Designing a minibinder against a carboxypeptidase regulatory-like domain

The binder covered a patch of β-strands and adjoining loops, mixing small hydrophobic residues with polar and charged ones, on a carboxypeptidase regulatory-like domain-containing protein from Gemmataceae. Nothing was measured in the laboratory: all structures and binding outcomes were computed.

Target sequence: MRVRLAYVLIAVWACSALGCGSSGPEKFPVIGTVTVNGKPAPLVRVQFRHADQSLPGNLKTPVGMTDESGTFHLSTTGDKDGAVAGEYTVTFEWMSGNDLGAWDKLGGKFAKPETSTFKVRVDPKANALPPFEITVPEAAIVTRPSRPQ

Starting binder, 71 residues: DERSITIFVDGIPSRASLERFRRAIDEGRASINLVFREGGHNRLVRYTPAQVRENRRFFRALYRELARRAQ

In silico complex, binder last:
Amino acid sequence: MRVRLAYVLIAVWACSALGCGSSGPEKFPVIGTVTVNGKPAPLVRVQFRHADQSLPGNLKTPVGMTDESGTFHLSTTGDKDGAVAGEYTVTFEWMSGNDLGAWDKLGGKFAKPETSTFKVRVDPKANALPPFEITVPEAAIVTRPSRPQ
Amino acid sequence: DERSITIFVDGIPSRASLERFRRAIDEGRASINLVFREGGHNRLVRYTPAQVRENRRFFRALYRELARRAQ
């Protein structure tokens, strides 16, 4: 039947022409860790921002979240697909939990790229980044916010 | 690392990612990270295995929408 042949030809053409789900610059695996006051910090949302402003927006902002060991993997457009090589500014939010009422236990102090001192390079290879070490006075850790920011 | 999968809610996932997502929902033993685009940054929300199992209707609806986009 002509319909079956058309499906085969369309599928072959699409794969050949488009590279079967491959688009944009290559991404490289990135693993990192986060500590707060020397202890592994789970539930840290880690946001990378690429220095090259000409990149498409979805390629400039890899994101990850730390697990119970304080380890994160970057995702850019798909699960653990890493990041485009280049220089990044890194920001952190240490989430109090997994719900809509969750807050940043760091009070937003590490969440602004404009004031971040965390800069790293992603190389065109698998990356195991040096640990991100956050040090704050214990009193500055927000355990229960009085009002929203 | 730990059994988790990251899904970009506004994206077009690969076939392999969709298959892993479906399995994560059905098995209920992995965390699912949903990434939402918010005002020029990405908001990642982690759902524990228990939260995934408690909300399978939502996750299956999201899976069907993402599968539709990938076709």

The binder's first strand lay along the target loop from Ser75 to Lys80, and its third strand ran beside target Arg45, Gln47 and Val63 to Met65. Each step mutated the incumbent, the best design so far, and was compared with it.

1. With methionine in place of binder Phe8, phenylalanine in place of Asn42 and glutamate in place of Arg46, the design was far inferior by the score. Phe8 had rested on target Ser75 to Gly78, Asn42 had hydrogen-bonded to Gln47 and Thr61, and Arg46 had leaned on Met65. The variant could not be placed reliably, perhaps because both strands were disturbed at once.

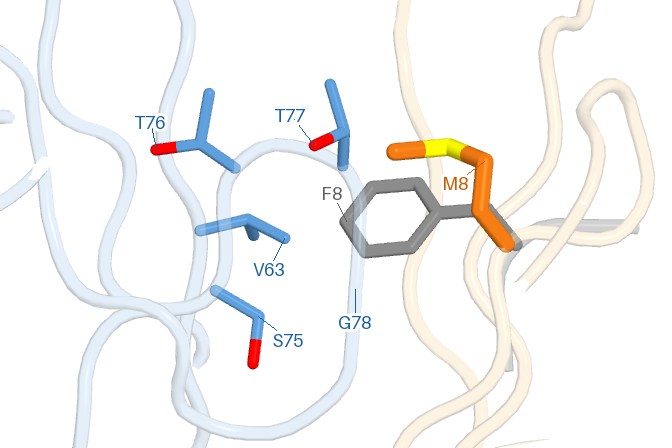
Methionine in place of Phe8, overlaid on the earlier pose near target Ser75 to Gly78, with the old side chain gray, the new one orange and target residues blue. These views use one predicted model apiece and draw its polar contacts as dashes; a bond that most other predictions lack is treated as absent in the text.

2. Leucine in place of Arg37, threonine in place of Asn42 and glutamate in place of Leu44 were together predicted to be very harmful. No dependable pose emerged. Arg37 had only grazed the target, but Leu44 had covered target Val63, Gly64 and Met65, a nonpolar patch where a carboxylate would probably be costly to bury.

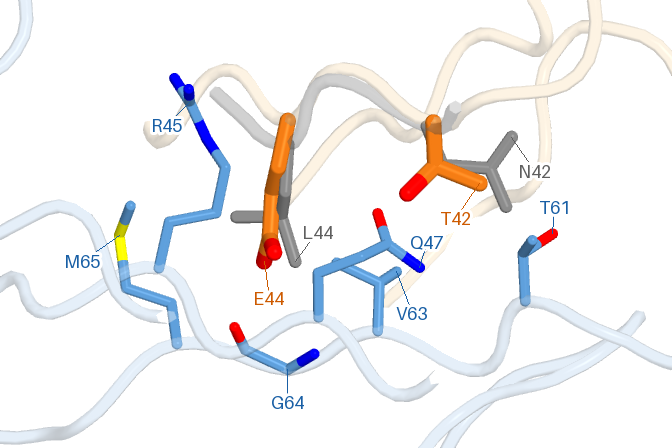
Glutamate in place of Leu44 and threonine in place of Asn42, overlaid on the earlier pose near target Thr61, Val63 and Met65.

3. A variant with isoleucine in place of Asn42 and lysine in place of Arg43 underperformed badly in silico. Its position on the target was uncertain. Lysine preserved the positive charge near target Arg45, so suspicion fell on isoleucine, which lacks the amide that had bonded to target Thr61.

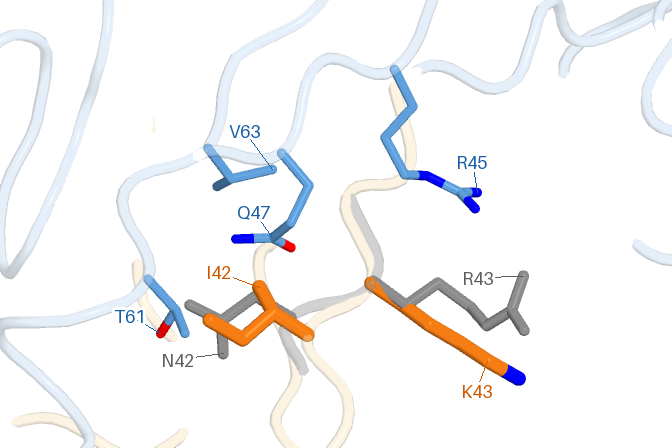
Isoleucine in place of Asn42 and lysine in place of Arg43, overlaid on the earlier pose near target Arg45 and Thr61.

4. Glutamate in place of Asp1, phenylalanine in place of Ser4 and isoleucine in place of Phe8 made the modelled interaction much weaker. No convincing complex formed. Asp1 had hardly reached target Asp67, and Ser4 had bonded to Lys80 through the backbone; losing the broad ring that spanned target Ser75 to Gly78 was a plausible cause.

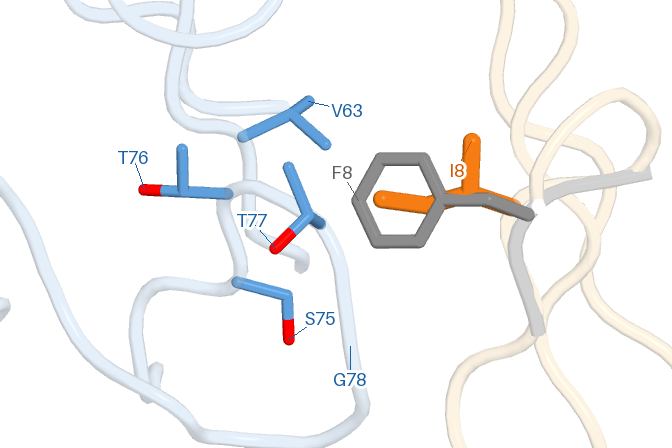
Isoleucine in place of Phe8, overlaid on the earlier pose near target Ser75 to Gly78.

5. Glutamate in place of Ser4 and arginine in place of His41 were predicted to be helpful, and both were carried forward. The contacts did not explain why. Glu4 only brushed target Asp79 and Lys80, without the earlier backbone bond, and Arg41 traded faint contact with Gln47 and Arg49 for faint contact with Ala111.

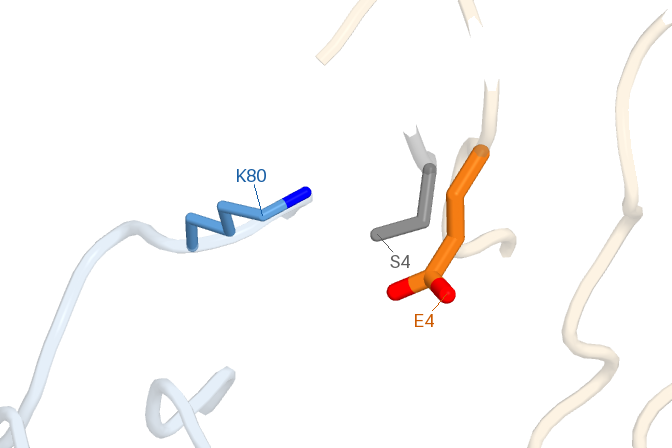
Glutamate in place of Ser4, with target Lys80.

6. Given leucine in place of Arg20, arginine in place of Asn42 and phenylalanine in place of Leu44, the binder was predicted to bind much more weakly. The pose moved, and Arg42 bonded to the target backbone at Thr61 and Thr76. However, the salt bridge from position 20 to target Asp79 vanished, as did backbone bonds from Thr6 to Asp79 and from position 44 to Arg45. These losses apparently outweighed the new contacts.

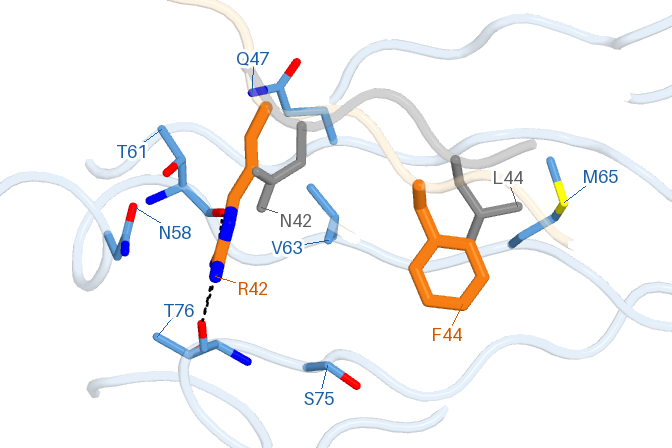
Arginine in place of Asn42 and phenylalanine in place of Leu44, with target Thr61, Val63, Met65 and Thr76.

7. Valine in place of Thr6, isoleucine in place of Asn42 and glutamate in place of Gln51 gave a far inferior score. No trustworthy pose remained. The original residues had hydrogen-bonded to target Asp79, Thr61 and Asn98 respectively, so the damage could have arisen at any of these sites.

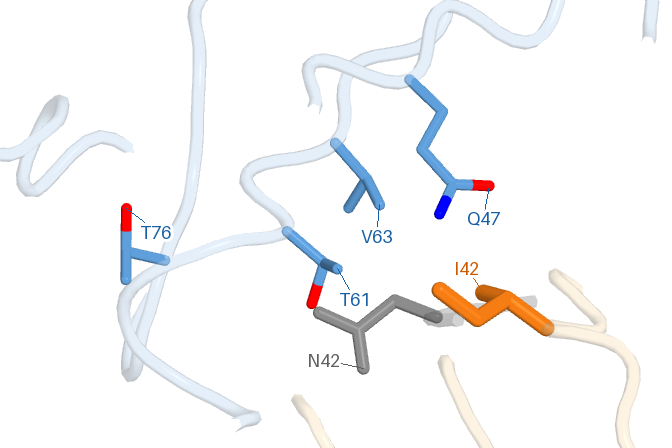
Isoleucine in place of Asn42, with target Gln47, Thr61 and Val63.

8. The modelled interaction became far weaker with histidine in place of Glu4, phenylalanine in place of Ile5 and alanine in place of Arg37. In a shifted pose, His4 made a backbone bond to target Lys80, and Phe5 still touched Asp79. The clearest loss was at position 37, where the incumbent's arginine had bonded to target Gly57 and Thr61, beyond alanine's reach.

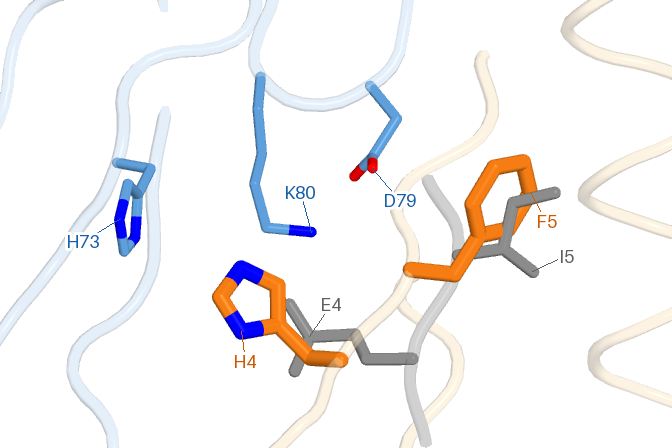
Histidine in place of Glu4 and phenylalanine in place of Ile5, with target Asp79 and Lys80.

9. With phenylalanine in place of Tyr47 and arginine in place of Glu65, the design underperformed in silico. Neither position had held a lasting contact. The binder now shifted, Phe47 met target Leu9, and Arg65 bonded to Trp13 and Ser16 in the target's hydrophobic N-terminal stretch. Meanwhile binder Arg37 lost its bond to Thr61 and Asn42 left Val63, which suggested a poor trade against the main site.

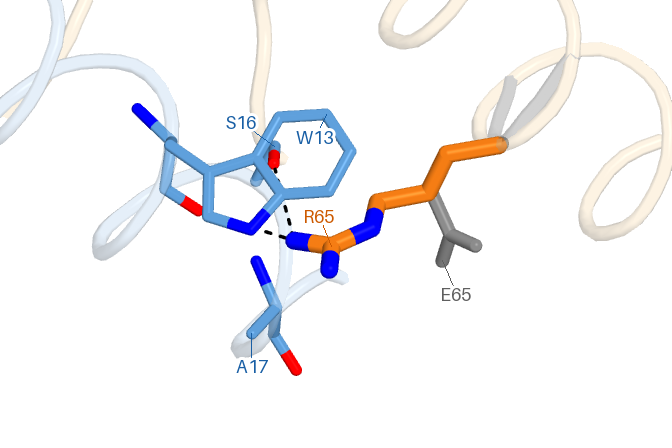
Arginine in place of Glu65 near target Trp13, Ser16 and Ala17, with the old binder overlaid on the new pose.

10. Aspartate in place of Glu4, isoleucine in place of Phe8 and asparagine in place of Leu44 were predicted to do great harm. The binder found no reliable seat. Glu4 had been marginal, so the likelier cause was removing the ring from target Ser75 to Gly78 while putting a polar amide against Val63 and Met65.

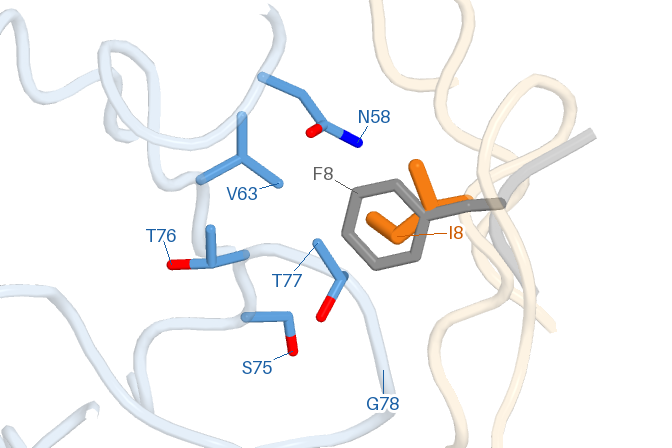
Isoleucine in place of Phe8, with target Val63 and Ser75 to Gly78.

11. A design carrying glutamate in place of Ser17, isoleucine in place of Asn42 and serine in place of Thr48 was predicted to bind far more weakly. As the pose shifted, Glu17 in the first helix gained a bond to the backbone of target Asp79. But Ile42 merely rested against Thr61 without hydrogen bonding, and the smaller Ser48 lost touch with Asn98.

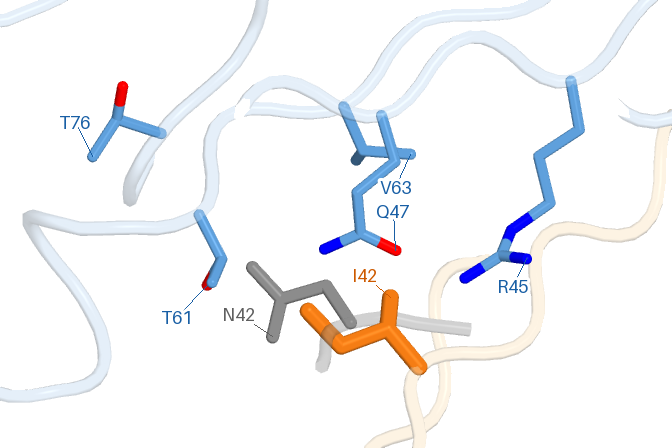
Isoleucine in place of Asn42, with target Gln47, Thr61 and Val63.

12. Threonine in place of Ile12, aspartate in place of Ser17 and leucine in place of Phe21 outperformed the incumbent in silico, and all were kept. The pose shifted. Positions 12 and 21 had no stable target contact before or after, whereas Asp17 gained a bond to the backbone of target Asp79, despite their like charges. That bond may have helped, although it was never tested alone.

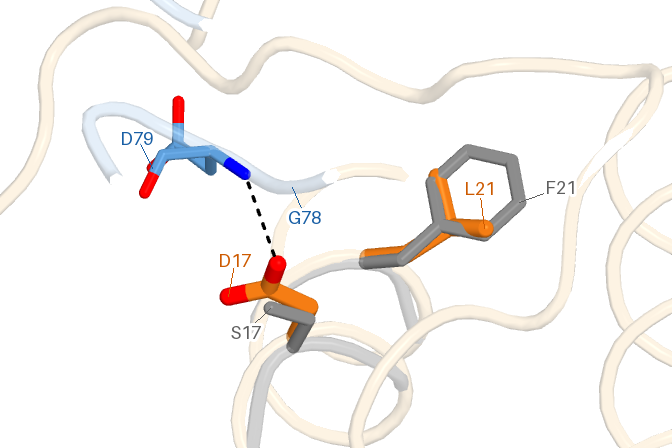
Aspartate in place of Ser17 and leucine in place of Phe21 near target Gly78 and Asp79, with the old binder overlaid on the new pose.

13. Asparagine in place of Phe8, valine in place of Phe36 and aspartate in place of Arg41 left the modelled interaction much weaker. Asn8 bonded to the backbone of target Thr76 but packed only against Thr77, where the ring had covered Val63 and Ser75 to Gly78. Position 36 stayed peripheral, and position 41 swapped a salt bridge with target Glu93 for one with Arg49. Polar gains seemingly could not repay the lost packing and the lost bond from binder Arg37 to Thr61.

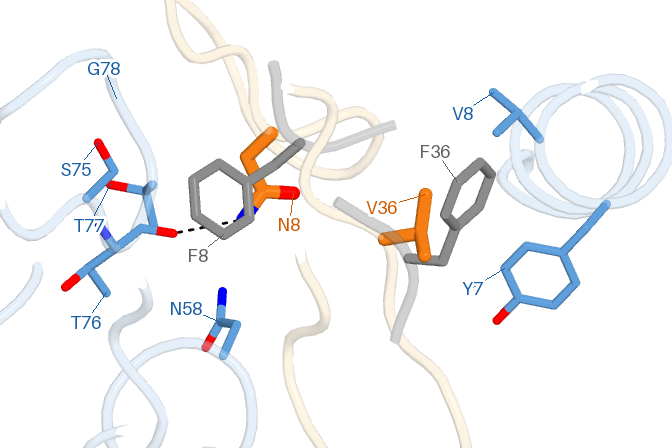
Asparagine in place of Phe8 and valine in place of Phe36, with target Val8 and Ser75 to Gly78.

14. With tyrosine in place of Phe58, arginine in place of Glu65 and leucine in place of Ala70, the design was superior by the score and became the incumbent. None of these second-helix residues held the target steadily, and position 65 gave up touching target Trp13. A shift in pose took binder Arg43 away from the like-charged target Arg45, a possible indirect benefit. Arg65 had also featured in step 9, so that setback could not simply be blamed on it.

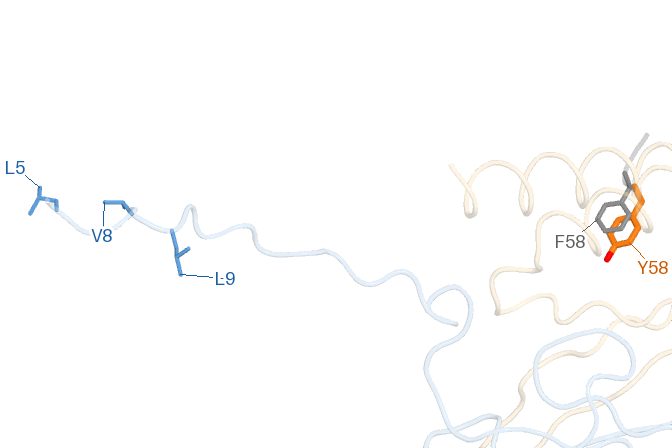
Tyrosine in place of Phe58, with target Leu5, Val8 and Leu9.

15. Glutamate in place of Asp17, glycine in place of Arg20 and isoleucine in place of Asn42 were predicted to be strongly harmful. Glu17 kept the bond to the backbone of target Asp79, but Gly20 forfeited the salt bridge and may have loosened its helix. Ile42 touched target Thr61 and Val63 without asparagine's bonds to Gln47, Asn58 and Thr61, and binder Thr48 and Gln51 let go of Asn98.

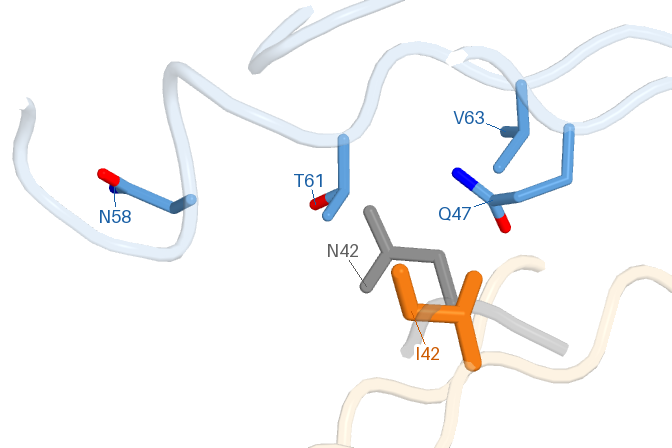
Isoleucine in place of Asn42, with target Gln47, Asn58, Thr61 and Val63.

16. With glycine in place of Glu4, leucine in place of Phe8 and tyrosine in place of Arg37, the variant fell far short of the incumbent in silico. Gly4 retained the incumbent's backbone bond to target Lys80. Leu8, however, no longer reached Val63 or Ser75, and Tyr37 only leaned on Gly57 and Asn58, where arginine had bonded to Asn58 and Thr61. Both losses probably mattered.

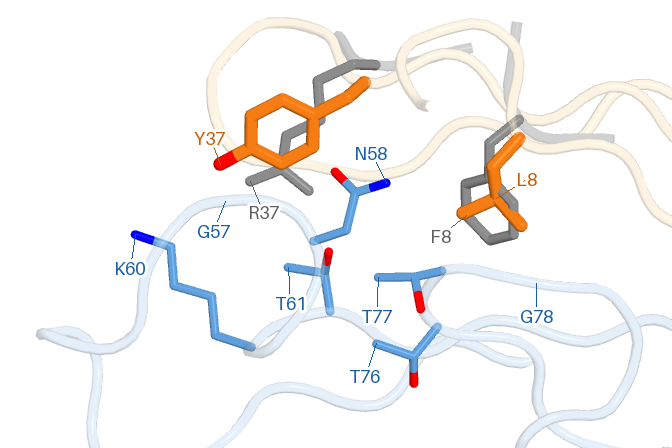
Leucine in place of Phe8 and tyrosine in place of Arg37, with target Gly57, Asn58, Thr61 and Thr76 to Gly78.

The best design came from step 14 and combined the mutations of steps 5, 12 and 14. It was far superior to the start by the score, with a confidently predicted interface.

Final binder: DEREITIFVDGTPSRADLERLRRAIDEGRASINLVFREGGRNRLVRYTPAQVRENRRYFRALYRRLARRLQ

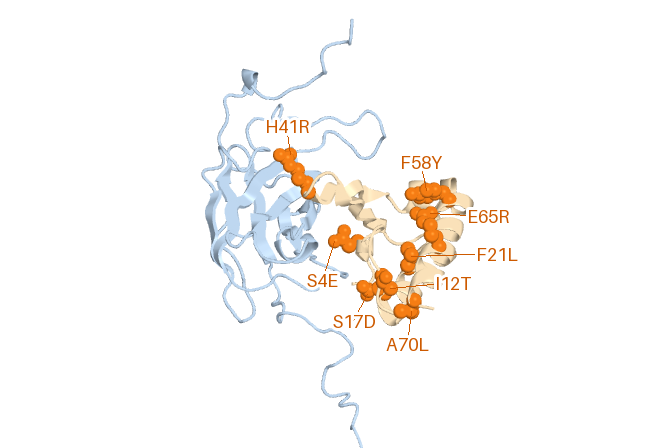
The whole final complex, with the target pale blue, the binder pale orange and side chains that differ from the start as orange spheres.

Because mutations always came in groups, the role of each position remained an inference. The predictions favored a broad aromatic ring at binder position 8, over target Val63 and Ser75 to Gly78, and leucine at 44, over Val63 to Met65. They favored asparagine at 42 and arginine at 37 for hydrogen bonding to target Asn58 and Thr61. Target Asp79 was best served by a salt bridge from Arg20, supported by Thr6 and Asp17, while binder Thr48 and Gln51 held Asn98 at the edge.

The predictions disfavored smaller side chains at 8, polar or bulkier ones at 44, and every replacement tried at 20, 37 and 42. The modelled gains came from changing peripheral positions while leaving these central ones intact.